Side-chain swaps in a nanobody modelled against the flagellar protein FlbT

The target was the flagellar protein FlbT from Methylobacterium, or possibly one domain of it, and the binder was a nanobody of 116 residues. Every structure and binding effect described here was computed rather than measured, and however plausible, remains a prediction.

Target sequence: MALKLTIRPGETVYINGAEICNAGSGVSLVIKNHCRILRESEMIRESEATSPCSKMVFALQQIVLKENPFEELNELSRLAVQILQAMPSAAPQILEIQQLLSEKKTHVAFKKGKALMVLEAECFREAAAGRTTMG

Starting nanobody: QVQLQESGGGLVQAGGSLRLSCVASGRTSSTNAMVWFRQAPGKERKFVAAISNDWTLYAESVKGRFTISRDNAKNTVHLQMNSLKPEDTAVYYCHSSDFKDGKHYWGKGTQVTVSS

Predicted starting complex, target first:
Amino acid sequence: MALKLTIRPGETVYINGAEICNAGSGVSLVIKNHCRILRESEMIRESEATSPCSKMVFALQQIVLKENPFEELNELSRLAVQILQAMPSAAPQILEIQQLLSEKKTHVAFKKGKALMVLEAECFREAAAGRTTMG
Amino acid sequence: QVQLQESGGGLVQAGGSLRLSCVASGRTSSTNAMVWFRQAPGKERKFVAAISNDWTLYAESVKGRFTISRDNAKNTVHLQMNSLKPEDTAVYYCHSSDFKDGKHYWGKGTQVTVSS
Repeated sequence: MALKLTIRPGETVYINGAEICNAGSGVSLVIKNHCRILRESEMIRESEATSPCSKMVFALQQIVLKENPFEELNELSRLAVQILQAMPSAAPQILEIQQLLSEKKTHVAFKKGKALMVLEAECFREAAAGRTTMG
Repeated sequence: QVQLQESGGGLVQAGGSLRLSCVASGRTSSTNAMVWFRQAPGKERKFVAAISNDWTLYAESVKGRFTISRDNAKNTVHLQMNSLKPEDTAVYYCHSSDFKDGKHYWGKGTQVTVSS
């Protein structure tokens, strides 16, 4: 299936490991076959990966980008255990991410990881505020 | 409402084996993630193993010795514990989370004691 990709002036996108920056006017491309693609705007910087969930997101984006992300898959397994020890309610999301990775649905797994990072931040805010957490 | 009941704990010599079971009653779903934790006296609760559908995750300290499995017909999750060590001594708890309703449930725990 074809993917229509619009790249704005100055925008960077990664395609099959190539870093591509649009140095000119906006462009629309049609990608006619499967590729590993990630927009820089979807990514986090390594310096932003300070919590277990944000470190997981950083590992996931490397897994999307790399052909052979063996080390990143090992790191993700260690982080999953860390997250479950601190936040057992995340078990469904963690195991869903593992399932998606086994099915080679790496971009979907990355999106689920970003959603989990948001949930982690909400849990920290609720704990700091002293509110009762429901279910 | 879901209730979780662990069983299969007990006293065993080092090198031995035990099989824990966690039976879910009430509303049950194959989409639940089932997790085993353990807590030694005076220590924080620690993750042991998790299963959702057929996917599993293990703590490094138990990998290769413990196996988690699910019997959906009986709404039961098992933890087969082989090559037990005194460090495995703890109360073992099962935990369930449901993707669809966001509810979380804990069992009452079962004691495992491994003597040297």

The site lay on a helical stretch of the target, roughly from Ala80 to Gln99. All swaps were made in the nanobody, and each variant was compared with the parent sequence, the best design up to that point. Numbering runs sequentially along each chain and follows no antibody scheme.

1. The variant with alanine 33 to phenylalanine and leucine 57 to threonine was predicted to lose much affinity, and the parent sequence stayed. Ala33 in CDR1 had rested against target Ala91 and Pro92, and Leu57 in CDR2 against target Ala80 and Val81. No reliable complex emerged; a ring may have crowded the first patch, or threonine covered too little of the second.

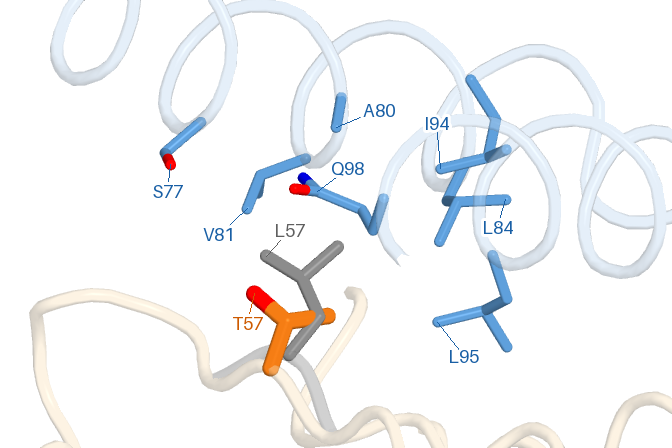
Leucine 57 to threonine, overlaid on the parent pose near target Ala80, Val81 and Leu84, with the old side chain gray, the new one orange and target residues blue. Here and below, any dashes link polar atoms that lie close in one sampled model; some don't hold up in repeat predictions, and the text doesn't count them.

2. Our calculations indicated that alanine 33 to glutamate with leucine 57 to tyrosine strongly disfavored complex formation, so neither was kept. The binding mode became uncertain. Both positions had faced nonpolar target side chains, which would offer little to a carboxylate and perhaps too little room for tyrosine.

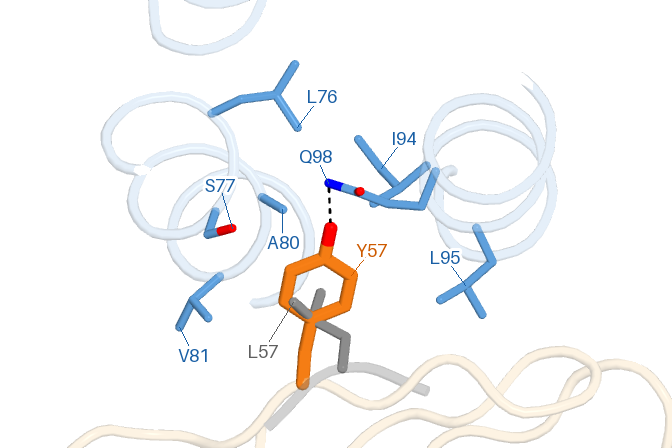
Leucine 57 to tyrosine, beside target Ala80, Val81 and Leu95.

3. Serine 97 to glutamate with glycine 102 to phenylalanine pushed predicted binding downward, and both were dropped. In CDR3, position 97 moved from target Pro92 to Ser89, while Phe102 reached target Cys123 where glycine had made no lasting contact. That addition apparently did not offset the cost of a longer, charged residue at 97 or a stiffer loop.

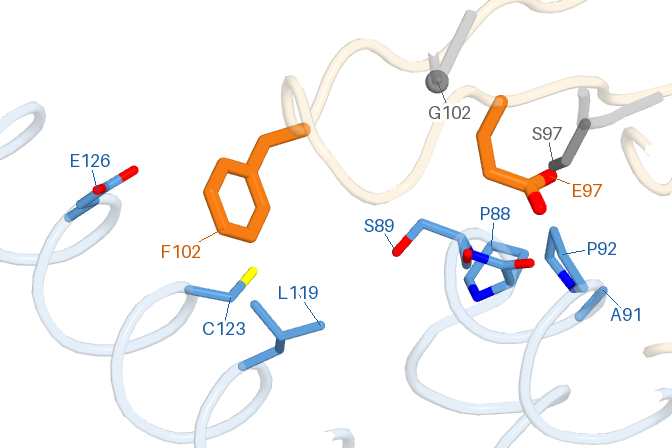
Serine 97 to glutamate and glycine 102 to phenylalanine, with target Ser89, Pro92 and Cys123.

4. Per the model, leucine 57 to lysine with tyrosine 58 to isoleucine lowered affinity sharply, leaving the parent sequence in place. Tyr58 had only grazed target Val81, so replacing the nonpolar contact of Leu57 with a charged residue seemed the likelier cause, although no dependable pose was available to show it.

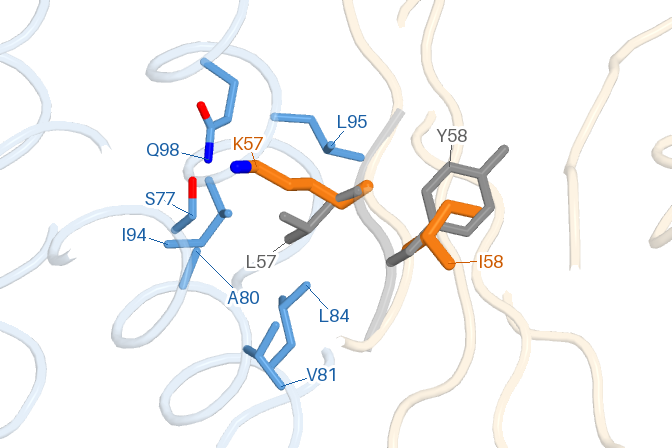
Leucine 57 to lysine and tyrosine 58 to isoleucine, overlaid on the parent pose near target Ala80 and Val81.

5. Once leucine 57 to lysine and histidine 95 to leucine were introduced, the modelled interaction weakened greatly, and the pair was discarded. His95 in CDR3 had lain against target Pro88, and a flat ring may suit proline better than a branched chain does. The variant could not be placed reliably, and Lys57 was equally suspect.

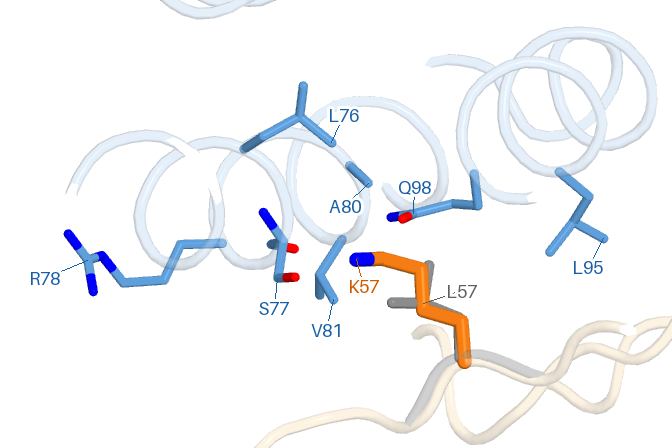
Leucine 57 to lysine, overlaid on the parent pose near target Ala80, Val81 and Leu95.

6. The variant with leucine 57 to methionine and histidine 104 to leucine was expected to lose substantial affinity and was not retained. Its pose was unresolved. Methionine preserved nonpolar character but not branching, while leucine removed a polar CDR3 neighbor of target Ser89; either might have mattered.

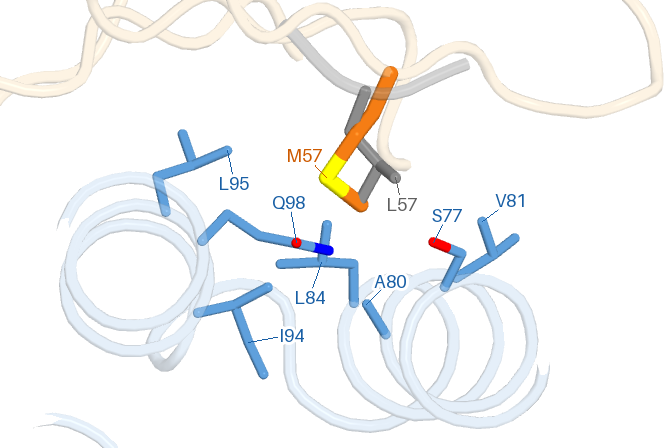
Leucine 57 to methionine, beside target Ala80, Val81 and Leu84.

7. Calculations indicated that valine 35 to tyrosine with serine 97 to glutamine heavily disfavored the complex, and the parent sequence stood. Val35 had brushed target Ala91, and Ser97 had sat against target Pro92. Both replacements were larger, so crowding could explain why no trustworthy arrangement was found.

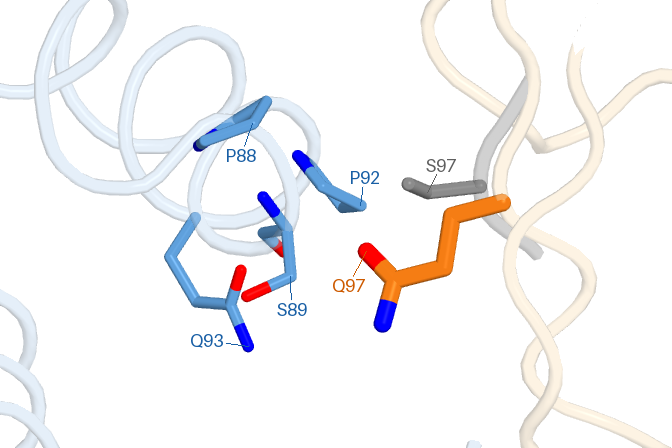
Serine 97 to glutamine, overlaid on the parent pose near target Pro88, Ser89 and Pro92.

8. Alanine 50 to valine with phenylalanine 99 to glutamate drove computed binding down, and neither was adopted. Position 50 still met target Leu95. Position 99 kept target Pro92 but left Glu96, possibly through repulsion between like charges. Elsewhere, binder Asn53 lost its hydrogen bond to target Gln99, and binder Ser97 lost touch with Pro92.

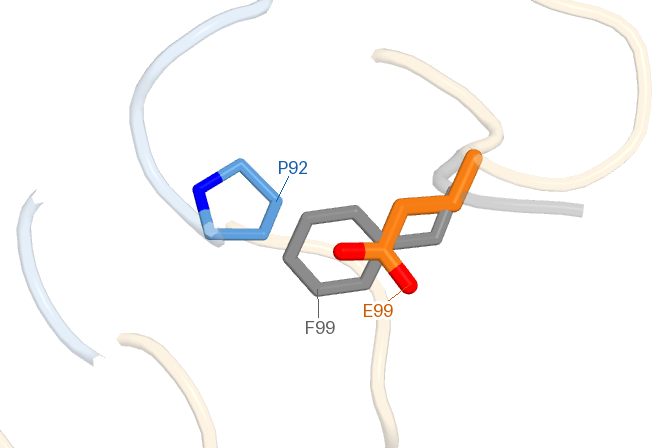
Phenylalanine 99 to glutamate beside target Pro92, with the old binder overlaid on the new pose.

9. According to the model, serine 97 to glutamine with phenylalanine 99 to valine greatly reduced affinity, so the parent sequence remained. Both original residues had touched target Pro92, and the variant had no settled pose. Gln97 was shared with variant 7, adding to the suspicion that this position had little room.

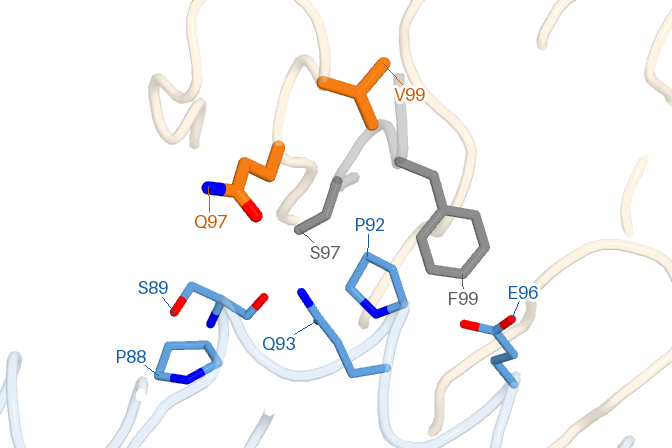
Serine 97 to glutamine and phenylalanine 99 to valine, with target Ser89, Pro92 and Glu96.

10. With histidine 95 to phenylalanine and histidine 104 to valine in place, the predicted interaction weakened, and the swaps were set aside. The histidines had met target Pro88 and Ser89, respectively. Their polar groups may have been useful there, but the new pose was too uncertain to tell.

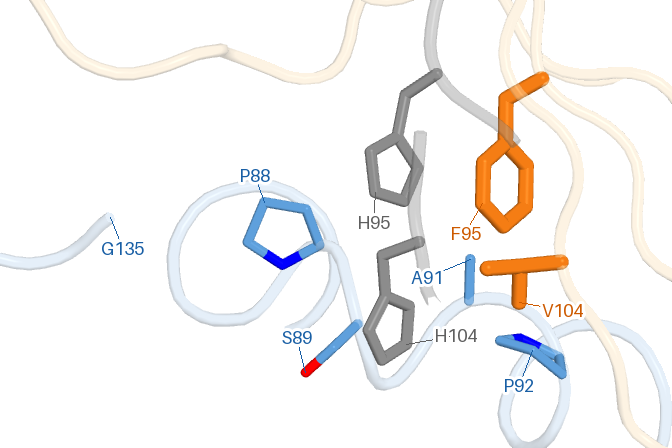
Histidine 95 to phenylalanine and histidine 104 to valine, with target Pro88 and Ser89.

11. The variant with alanine 50 to proline and alanine 59 to leucine was predicted to bind far more weakly and went no further. Ala50 had contacted target Leu95, whereas Ala59 had only skimmed target Val81. No credible complex formed, perhaps because proline, lacking a backbone amide hydrogen, disturbed the strand leading into CDR2.

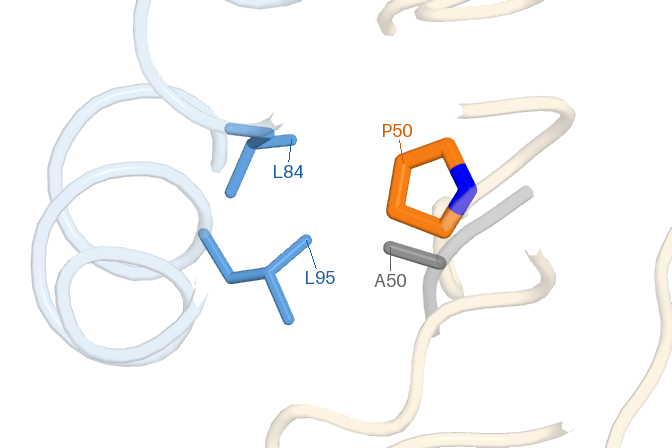
Alanine 50 to proline, near target Leu84 and Leu95.

12. Our calculations indicated that asparagine 53 to tyrosine with phenylalanine 99 to serine favored complex formation, and this variant became the parent sequence. Tyr53 gave up the hydrogen bond to target Gln99 and found no stable partner. Ser99 kept target Pro92 but not Glu96. These losses did not explain the gain, although they suggested that neither the bond nor the ring at 99 was essential.

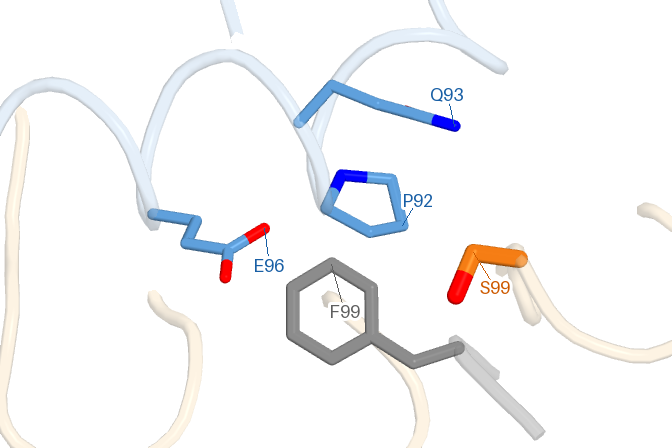
Phenylalanine 99 to serine, with target Pro92, Gln93 and Glu96.

13. Valine 35 to lysine with serine 97 to valine pushed predicted binding steeply downward, and neither was carried forward. In the new parent, Val35 lay at the edge of target Pro88 and Ala91, and Ser97 against target Ser89. The variant lacked a convincing pose; it may have buried a charge at 35 while replacing a small polar group with a branched nonpolar one at 97.

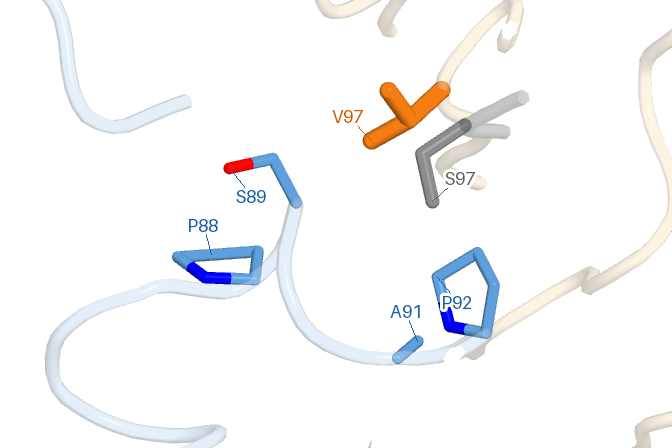
Serine 97 to valine, overlaid on the parent pose near target Pro88, Ser89 and Pro92.

14. Per the model, tryptophan 55 to threonine with aspartate 101 to threonine boosted affinity, and both entered the parent sequence. Trp55 in CDR2 had lain against target Gln99 and Ser102. Thr55 preserved its hydrogen bond to Gln99 but packed on target Leu95 and Gln98, a surface plausibly suited to a compact residue with both a methyl and a hydroxyl. Position 101 made no persistent contact before or after, though removing its charge could also have contributed.

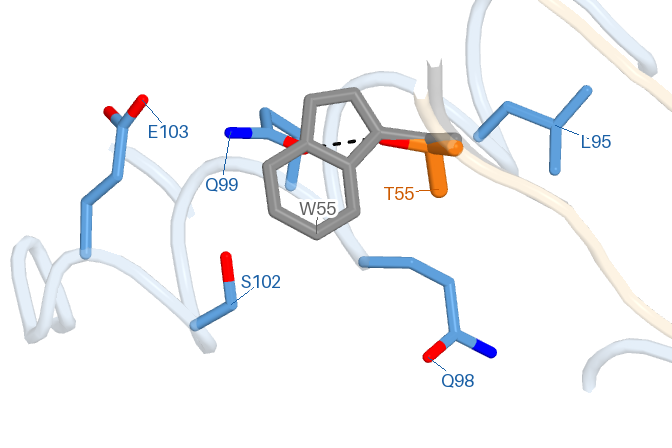
Tryptophan 55 to threonine, with target Leu95, Gln98, Gln99 and Ser102.

15. Once alanine 33 to glycine and histidine 104 to glutamine were introduced, the computed interaction persisted essentially unaltered, and the parent sequence was kept. Gly33 relinquished target Ala91 and Pro92 and only grazed Leu95, while Gln104 maintained contact with target Ser89. Unless the effects cancelled, position 33 tolerated shrinking and position 104 accepted another polar residue.

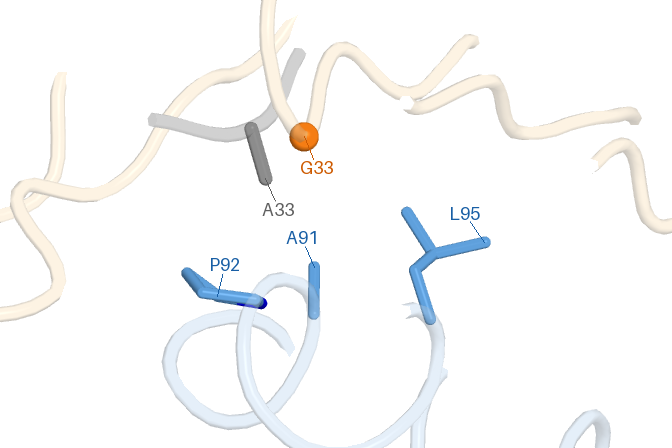
Alanine 33 to glycine, with target Ala91, Pro92 and Leu95.

16. The variant with threonine 56 to aspartate and leucine 57 to arginine was expected to lose affinity and was not taken up. Position 56, previously just touching target Leu95, gained a backbone hydrogen bond to target Gln98. Arg57 also bonded to Gln98 and lay along target Ser77, Ala80 and Leu84, but left Val81. Binder Phe37 gained target Gln85, whereas binder Ala50 and Ser97 lost target Leu95 and Pro92, respectively. The new bonds apparently did not repay the lost packing or the cost of partly burying charges.

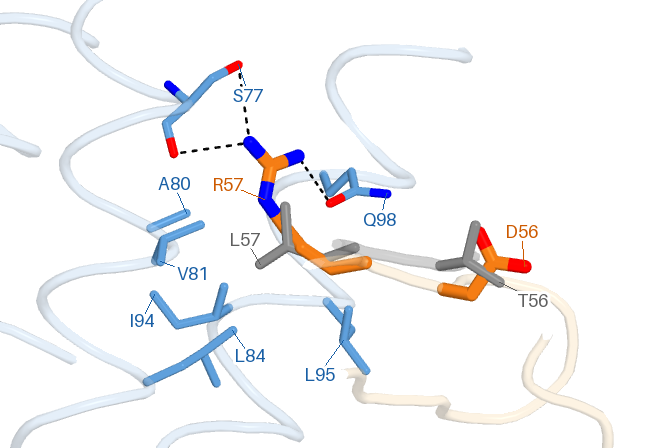
Leucine 57 to arginine and threonine 56 to aspartate, with target Ser77, Ala80, Leu84 and Gln98.

17. Calculations indicated that serine 52 to arginine with leucine 57 to isoleucine favored the complex, making this variant the parent sequence. Arg52 kept target Leu95 and extended to Pro92, while position 57 shifted from target Ala80 and Val81 to Leu84, Leu95 and Gln98. Binder Ala50 lost Leu95, and binder Thr55 lost its hydrogen bond to target Gln99. Better enclosure of Leu95 may have outweighed these losses, though neither swap was tested alone.

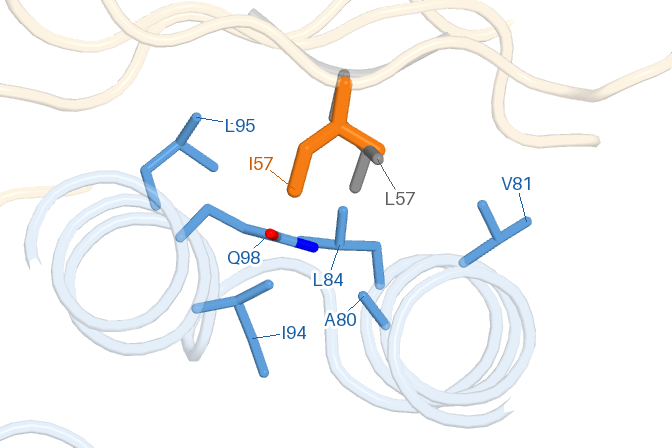
Leucine 57 to isoleucine, with target Ala80, Val81, Leu84, Leu95 and Gln98.

Variant 17 was the best design overall, with a confidently modelled interface and far better predicted binding than the start. It carried Arg52, Tyr53, Thr55, Ile57, Ser99 and Thr101.

Final nanobody: QVQLQESGGGLVQAGGSLRLSCVASGRTSSTNAMVWFRQAPGKERKFVAAIRYDTTIYAESVKGRFTISRDNAKNTVHLQMNSLKPEDTAVYYCHSSDSKTGKHYWGKGTQVTVSS

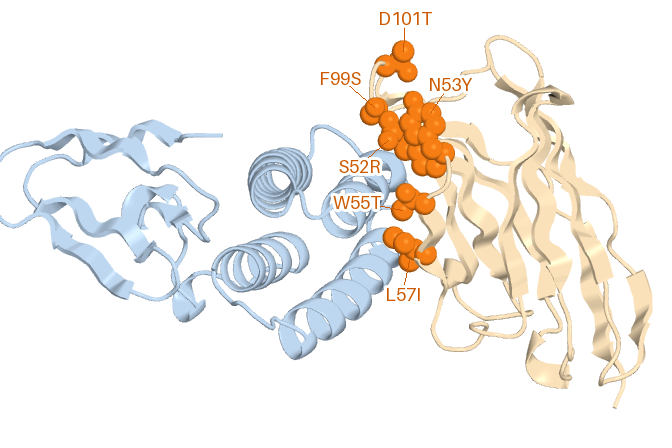
The whole final complex, with the target pale blue, the binder pale orange and side chains that differ from the start as orange spheres.

The predictions favored close coverage of target Leu84, Pro88, Pro92 and Leu95. Binder Phe37, His95 and Trp106 gathered their rings around Pro88. Framework Phe47 covered target Val81, Leu84 and Gln85, and both it and Arg45 made backbone hydrogen bonds with Gln85. Around Pro92, the model favored small binder residues: Ala33, Ser99 and Ser97, the last hydrogen-bonded to the backbone of Pro88. Around Leu95, it favored the long side chain of Arg52, a compact Thr55 and a branched, nonpolar Ile57. A polar histidine or glutamine at 104 appeared to suit target Ser89.

The predictions argued against bulk or charge at binder positions 33 and 35, anything larger than serine at 97, charge at 57, glutamate at 99, and replacing Ala50 or His95 with the residues tried. Added hydrogen bonds did not by themselves ensure better predicted binding. Because every variant combined two swaps, these preferences remained inferences.